Minibinder Variants Against a Betaproteobacterial Sulfurase

A loop leucine with an arginine next to it marks the site on this target, a sulfurase from Betaproteobacteria. All structures and outcomes here are computed predictions, so experiments could tell a different story.

The target sequence, possibly one domain of the protein: MHIERLYIGLPDHCQVEHQRVELSAGAGIVGDRYFGRADEPGQNITLIEAEVLEAFALAHHRAIDFSISRRNVITRGLRLNELVGREFQLGGLRLRGVELCEPCAGLGQSLASAELPAPAIVRYFLRRGGLRADVLSSGTLSVGDGFLPSPAPAAA

The starting minibinder, 78 residues long: GSEEALERLVDRLMRDPGATKEEIIEAFRQFQVDNFGGVDEEIIDLIYEFLELVPNASNRRLIRFMRDLFKLLIAKHQ

Folding the sequences together gives this model.
Amino acid sequence: MHIERLYIGLPDHCQVEHQRVELSAGAGIVGDRYFGRADEPGQNITLIEAEVLEAFALAHHRAIDFSISRRNVITRGLRLNELVGREFQLGGLRLRGVELCEPCAGLGQSLASAELPAPAIVRYFLRRGGLRADVLSSGTLSVGDGFLPSPAPAAA
Amino acid sequence: GSEEALERLVDRLMRDPGATKEEIIEAFRQFQVDNFGGVDEEIIDLIYEFLELVPNASNRRLIRFMRDLFKLLIAKHQ
Repeated sequence: MHIERLYIGLPDHCQVEHQRVELSAGAGIVGDRYFGRADEPGQNITLIEAEVLEAFALAHHRAIDFSISRRNVITRGLRLNELVGREFQLGGLRLRGVELCEPCAGLGQSLASAELPAPAIVRYFLRRGGLRADVLSSGTLSVGDGFLPSPAPAAA
Repeated sequence: GSEEALERLVDRLMRDPGATKEEIIEAFRQFQVDNFGGVDEEIIDLIYEFLELVPNASNRRLIRFMRDLFKLLIAKHQ
């Protein structure tokens, strides 16, 4: 259970792969296009399972490309849907899962073909679109960093 | 065009805090009638699947989901 890939999204919709990123509590990933957006819960960081993207690619005879999700963190071995409403740790940094991500319209448009129309792609990702989370502690997140379930209750 | 009409619909619904989920869905159904001459029921089915997954979604979240779906529909009707 670990981080497979890290991405920062630029304003021109490019996803830039990084080996490490800086998280700022309450603000998200430094350099990401949504950094500092905090008018609602769940704007700090997005995650998606590598397994979801791999299964899609295998089922439809596509090359695996983790950047197509437009999520920040590609995870391995995690069940992200179970983290909605829960605190957890990645790389020793505390996060809180807030809600599931909506499917990205650009993903449906870019992947559609005569044999796989865009609505079917959206349906696949509807329950597999990933997790919106908030960053609760600041520090460095790196590719390969591990996962820990809910942190211990706050010290008395 | 249709994208401009979609933006107007989204803006109107975002400013209506009293709208029910059913009223929002009906407005998007009517958008299909008005702009495409008919309703794509697969899109309506996706909306109800979304509400099954996120039954407590805010109106804003529902409207954003529907806007993204309708961008796909507009591209299909090119």

That leucine is target L126. The site also includes the basic R123 and R127, the acidic E40, E99 and E102, and nonpolar residues such as P103, P119 and V122. The binder meets them with its third and fourth helices. Each variant is made from the current lead and compared with it, beginning with the starting design.

1. Would V54E, replacing a binder loop valine with no lasting target contact, likely compromise the binder's hold? Unlikely; the predicted hold tightens greatly, and this variant becomes the current lead. E54 lies against target R127, whose positive charge probably suits a glutamate. Binder R61 also settles against target L100, while binder R64 takes over its salt bridge to target E99.

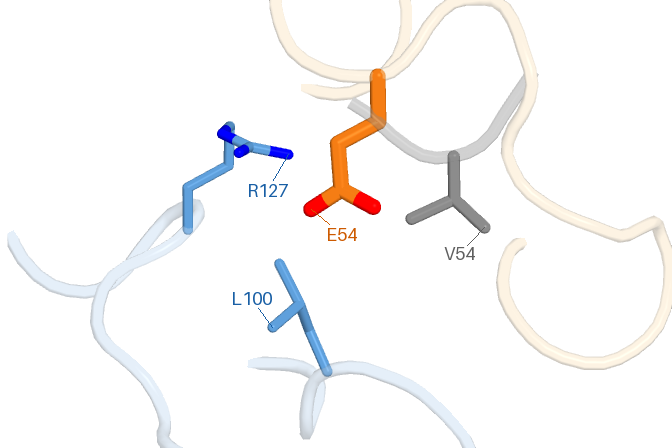
V54E near target L100 and R127, with the old side chain gray, the new one orange and target residues blue. Throughout, dashed lines are the polar contacts of just the one model drawn; only those that persist from model to model count as bonds in the text.

2. Binder E42, in helix 3, rests on target P119. What does E42D do to the strength of the complex? It is predicted to weaken it, so E42 stays. The aspartate leaves P119 and only grazes target R123. Since the charge is unchanged, the shorter reach is the likely cause.

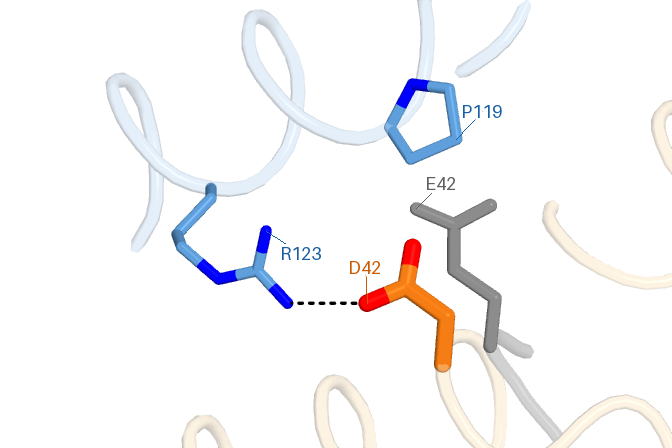
E42D with target P119 and R123.

3. Binder D68, in helix 4, touches target A105. Is the D68Q variant better, worse or tied? Better, by prediction, and it becomes the current lead. Q68 sits against target C104 and hydrogen-bonds to the A105 backbone. The longer, neutral amide can both donate and accept hydrogen bonds, which probably suits this stretch.

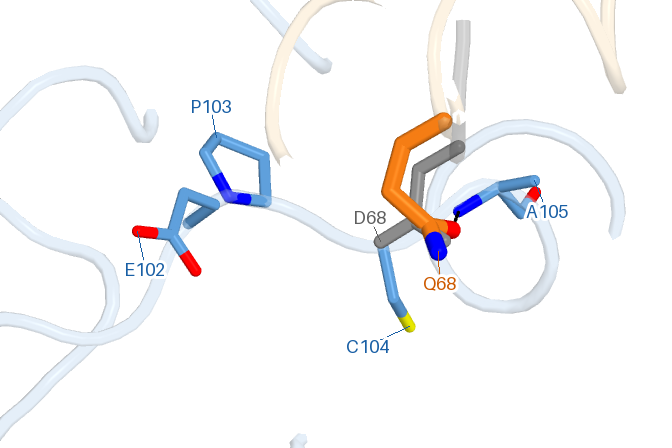
D68Q with target E102, P103, C104 and A105.

4. Would S2Q, at a helix 1 serine that makes no regular target contact, likely loosen the binder's hold? Unlikely; the computed hold stays about the same, and S2 is retained. The glutamine finds no partner either, presumably being too far from the site.

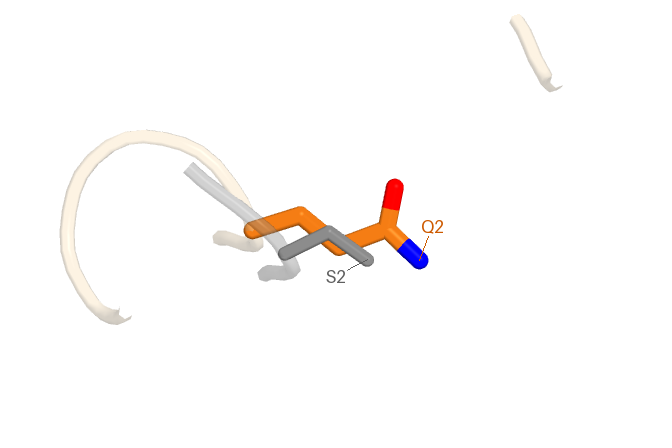
S2Q, with no target residue near enough to draw.

5. Binder L69, in helix 4, leans on target V122. What does L69F do to the complex? It weakens the modelled binding and is dropped. F69 reaches target P119 as well as V122, and binder R61 regains its bridge to target E99, but binder E54 leaves target R127. The bulkier ring may shift the binder, so added contact need not mean a better fit.

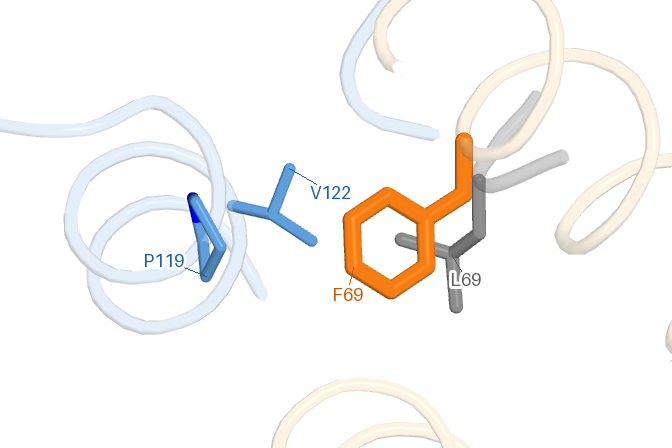
L69F with target P119 and V122.

6. Binder E54 lies against target R127. Which tag fits the reversal E54V: better, worse or tie? Worse, in the prediction, so the glutamate stays. Valine again has no lasting contact. Binder R61 trades packing on target L100 for a bridge to E99, and binder K71 meets target A105, but these apparently cannot make up for losing R127.

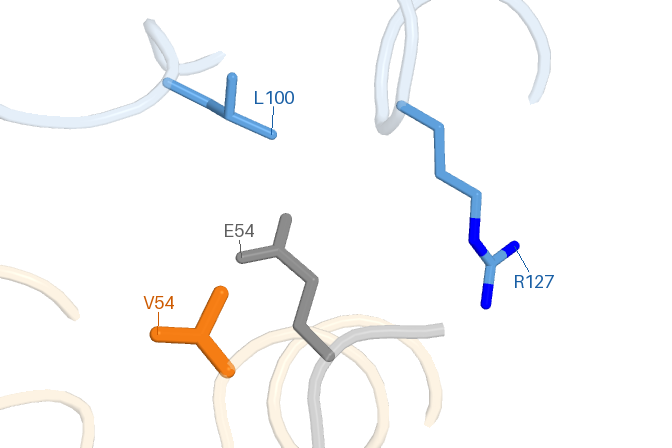
E54V with target L100 and R127.

7. Would E54D, shortening the binder side chain that meets target R127, likely compromise the hold? Yes, the hold is expected to suffer, and the current lead stands. D54 only brushes R127, suggesting that a negative charge here also needs enough length to reach the arginine.

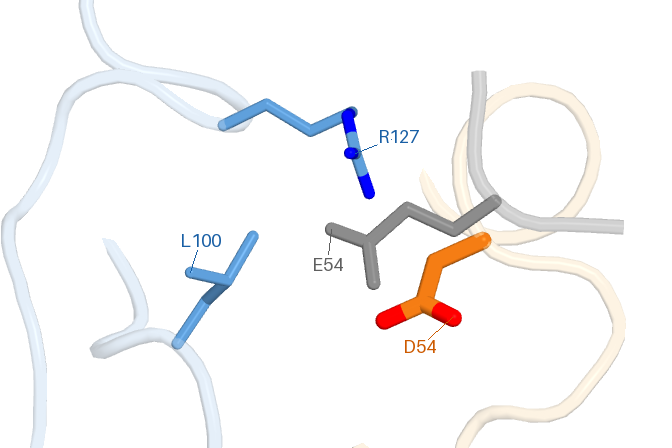
E54D with target L100 and R127.

8. Binder F65, in helix 4, nestles among target E102, P103, V122 and L126. What does F65I do to the strength of the complex? It lowers the predicted strength, so F65 remains. Isoleucine keeps only L126, probably because it cannot span the surface that the ring covers. Binder E49 and L53 also lose their packing against target R123 and L126 respectively, and binder R61 loses its bridge to target E102.

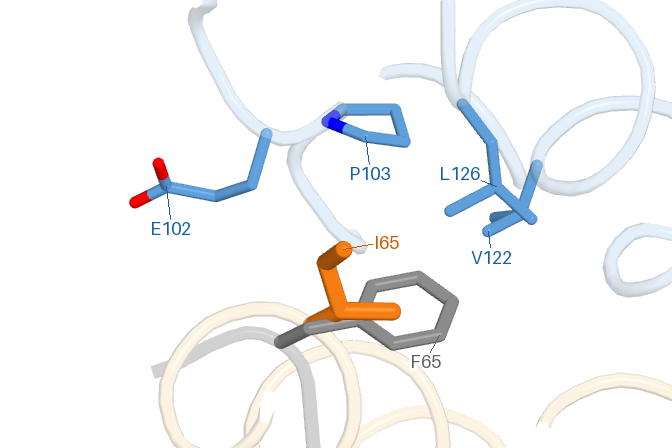
F65I with target E102, P103, V122 and L126.

9. E54M replaces the binder glutamate beside target R127 with methionine. Is this variant better, worse or tied? It is computed to be worse and is set aside. M54 turns to target L100, and binder R61 bridges to target E99. Taken with the valine and aspartate results, this suggests that the position needs length and negative charge together.

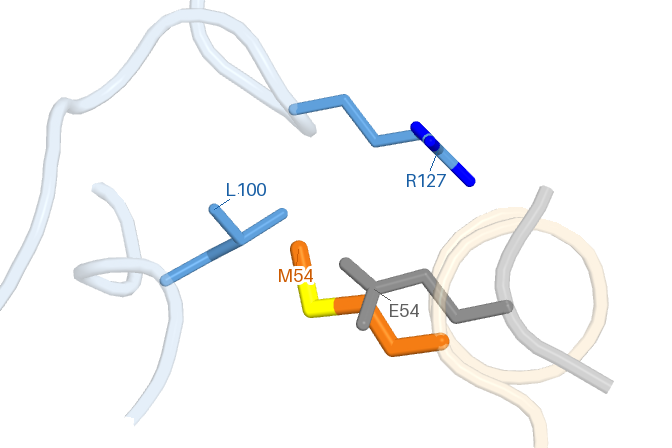
E54M with target L100 and R127.

10. Binder R61, in helix 4, touches target L100, hydrogen-bonds to its backbone and forms a salt bridge with target E102. Would R61L likely compromise the hold? Yes, a looser hold is predicted, and R61 is kept. L61 rests on target E99, to which binder S58 now hydrogen-bonds. The likely cost is that a leucine side chain can make neither of the arginine's polar links.

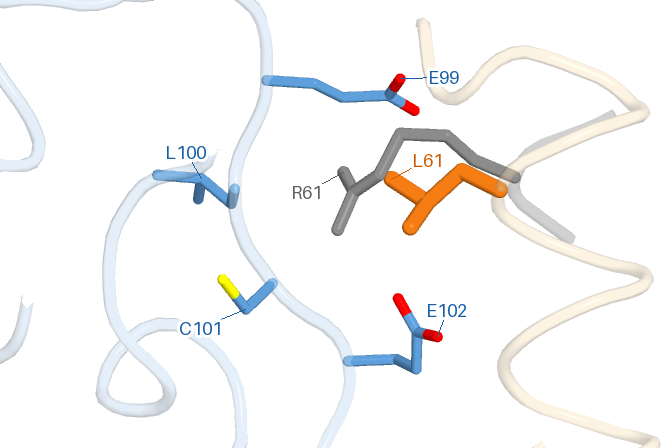
R61L with target E99, L100, C101 and E102.

11. What does R61S, removing the same binder arginine from target L100 and E102, do to the complex? It weakens it in the model and is not adopted. Serine scarcely reaches target E99. With both a nonpolar and a small polar replacement falling short, arginine's reach and positive charge seem well matched to this acidic stretch.

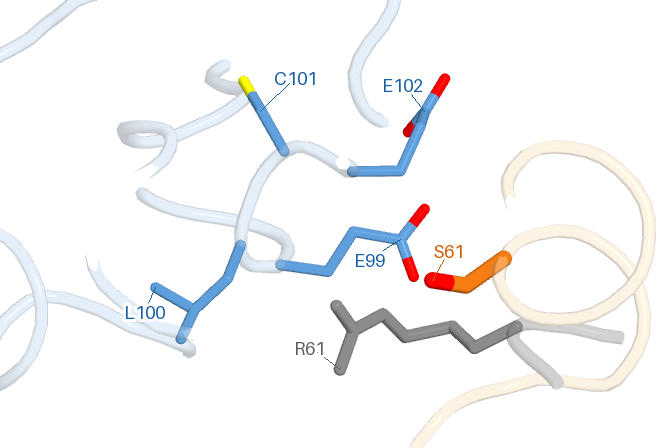
R61S with target E99, L100, C101 and E102.

12. F65E replaces the binder ring that contacts target E102, P103, V122 and L126. Better, worse or a tie? Far worse, by prediction, so the current lead is unchanged. E65 touches only E102, bringing two negative charges together. Repulsion on top of lost nonpolar packing probably explains why it fares worse than isoleucine.

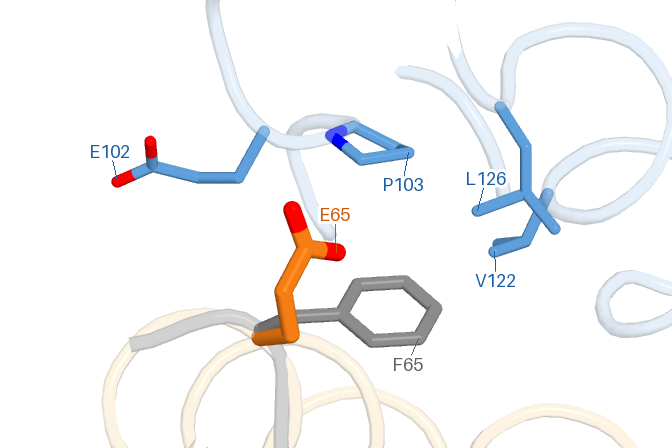
F65E with target E102, P103, V122 and L126.

13. Would F70G, at a helix 4 phenylalanine with no sustained target contact, likely compromise the binder's hold? Unlikely; the modelled hold tightens, and this variant becomes the current lead. G70 does not engage the target either, though neighbouring K71 now meets target A105. The helix may settle differently, but the contacts do not clearly explain the gain, and glycine usually destabilizes helices.

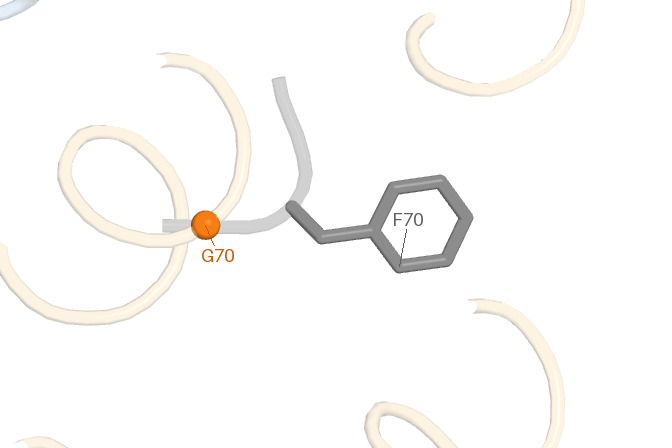
F70G, with no target residue close enough to show.

14. Binder A27, in helix 2, has no regular partner on the target. What does A27E do to the strength of the complex? Nothing notable is predicted, and A27 stays. The glutamate also goes unpaired with the target, probably lying too far from the site for its charge to matter.

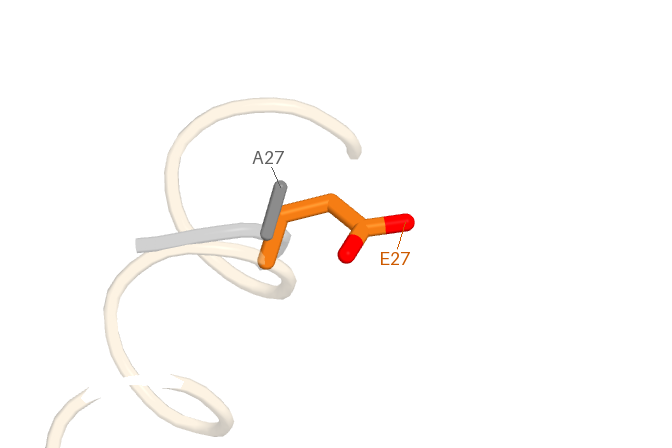
A27E, with no target residue in drawing range.

15. Binder I44 belongs to helix 3 but makes no lasting target contact. Which tag fits I44M: better, worse or tie? A computed tie, so it is not carried forward. Methionine likewise stays off the target, and exchanging one nonpolar side chain for another seems to matter little here.

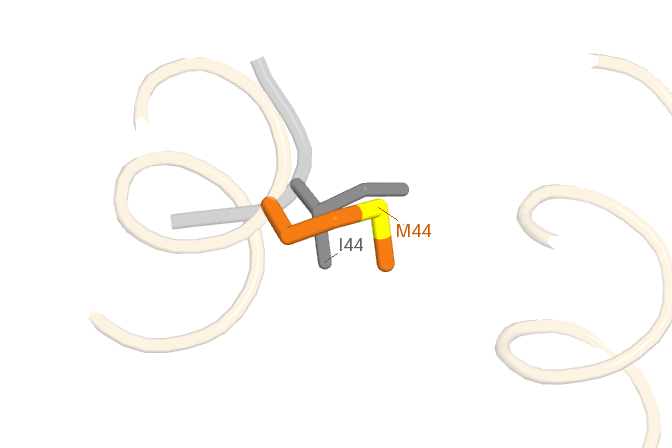
I44M, with no target residue near enough to appear.

16. Binder R64, in helix 4, bridges to target E40 and E99, touches E102 and sits close to the target's positive R132. Would R64A likely loosen the hold? Unlikely; the predicted hold is about the same, and the current lead keeps R64. Alanine just grazes E102, while binder R61 shifts its packing from target L100 to E99. Relief from repulsion by R132 may offset the lost bridges.

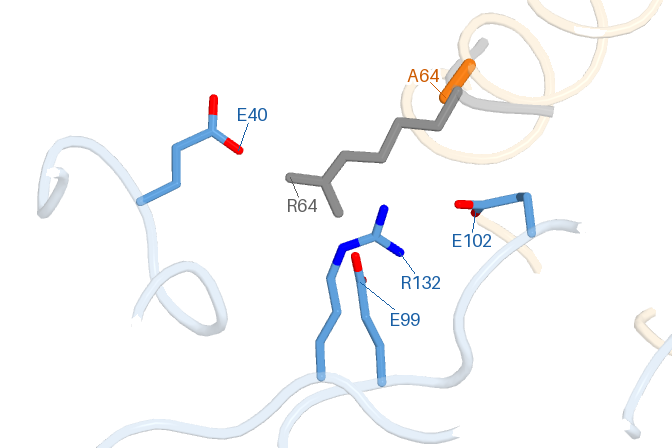
R64A with target E40, E99, E102 and R132.

17. Binder F50, in helix 3, presses against target L126. What does F50I do to the complex? It reduces the expected strength, so F50 is retained. I50 still touches L126, leaving the loss unexplained by the contacts. The ring may fill the space better or help support the binder's own helices.

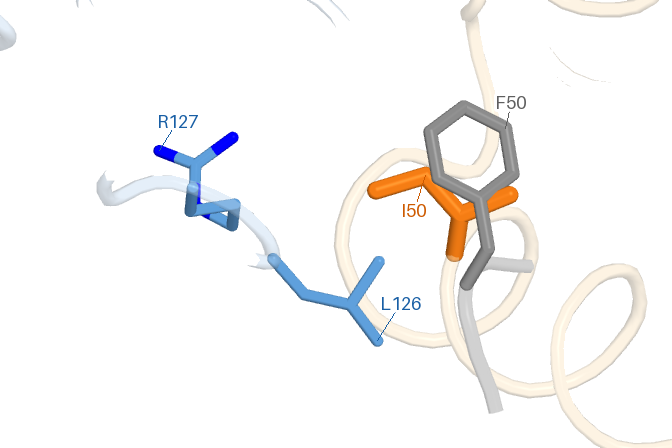
F50I with target L126 and R127.

18. Binder L72, in helix 4, contacts target A105, Q109 and A118. Is the L72M variant better, worse or tied? Tied, in the prediction, and L72 stays. Methionine keeps A105 and A118 and exchanges Q109 for target V122, apparently an even trade.

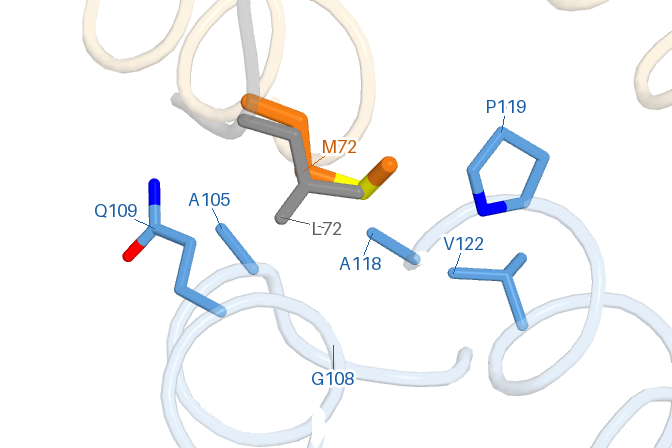
L72M with target A105, G108, Q109, A118, P119 and V122.

The best design overall carries the substitutions V54E/D68Q/F70G. It is predicted to bind far better than the start, and its interface is modelled with confidence.

Its sequence: GSEEALERLVDRLMRDPGATKEEIIEAFRQFQVDNFGGVDEEIIDLIYEFLELEPNASNRRLIRFMRQLGKLLIAKHQ

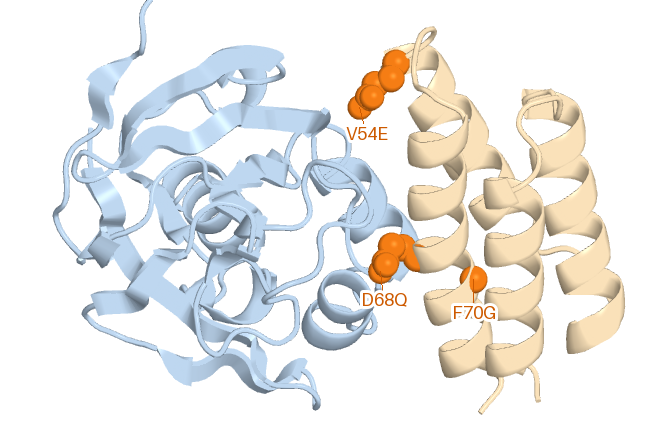
The whole final complex, with the target pale blue, the binder pale orange and the side chains that differ from the start as orange spheres.

What does this target want from a binder? The predictions favor a nonpolar centre with long, complementary charged side chains around it. Phenylalanines at binder positions 50 and 65 cover target L126, and both outperform isoleucine. Position 54 does best with a glutamate that reaches target R127, forming a salt bridge in the final model, and position 61 with an arginine that hydrogen-bonds to the target L100 backbone. Glutamine is preferred at 68, beside target C104 and A105, and glutamate at 42, beside target P119. Position 72 accepts leucine or methionine, while glycine beats phenylalanine at 70 for unclear reasons. Binder L46, E49, L53 and R60 also line the interface, but no variant tests them.

The predictions argue most strongly against a glutamate at binder position 65, next to target E102. They also disfavor shortening the binder's glutamates at 42 and 54, removing the charge at 54 or 61, and enlarging L69 to phenylalanine. The substitutions tried at 2, 27 and 44 make little difference, and neither does trimming binder R64, a reminder that a modelled salt bridge need not add to predicted binding.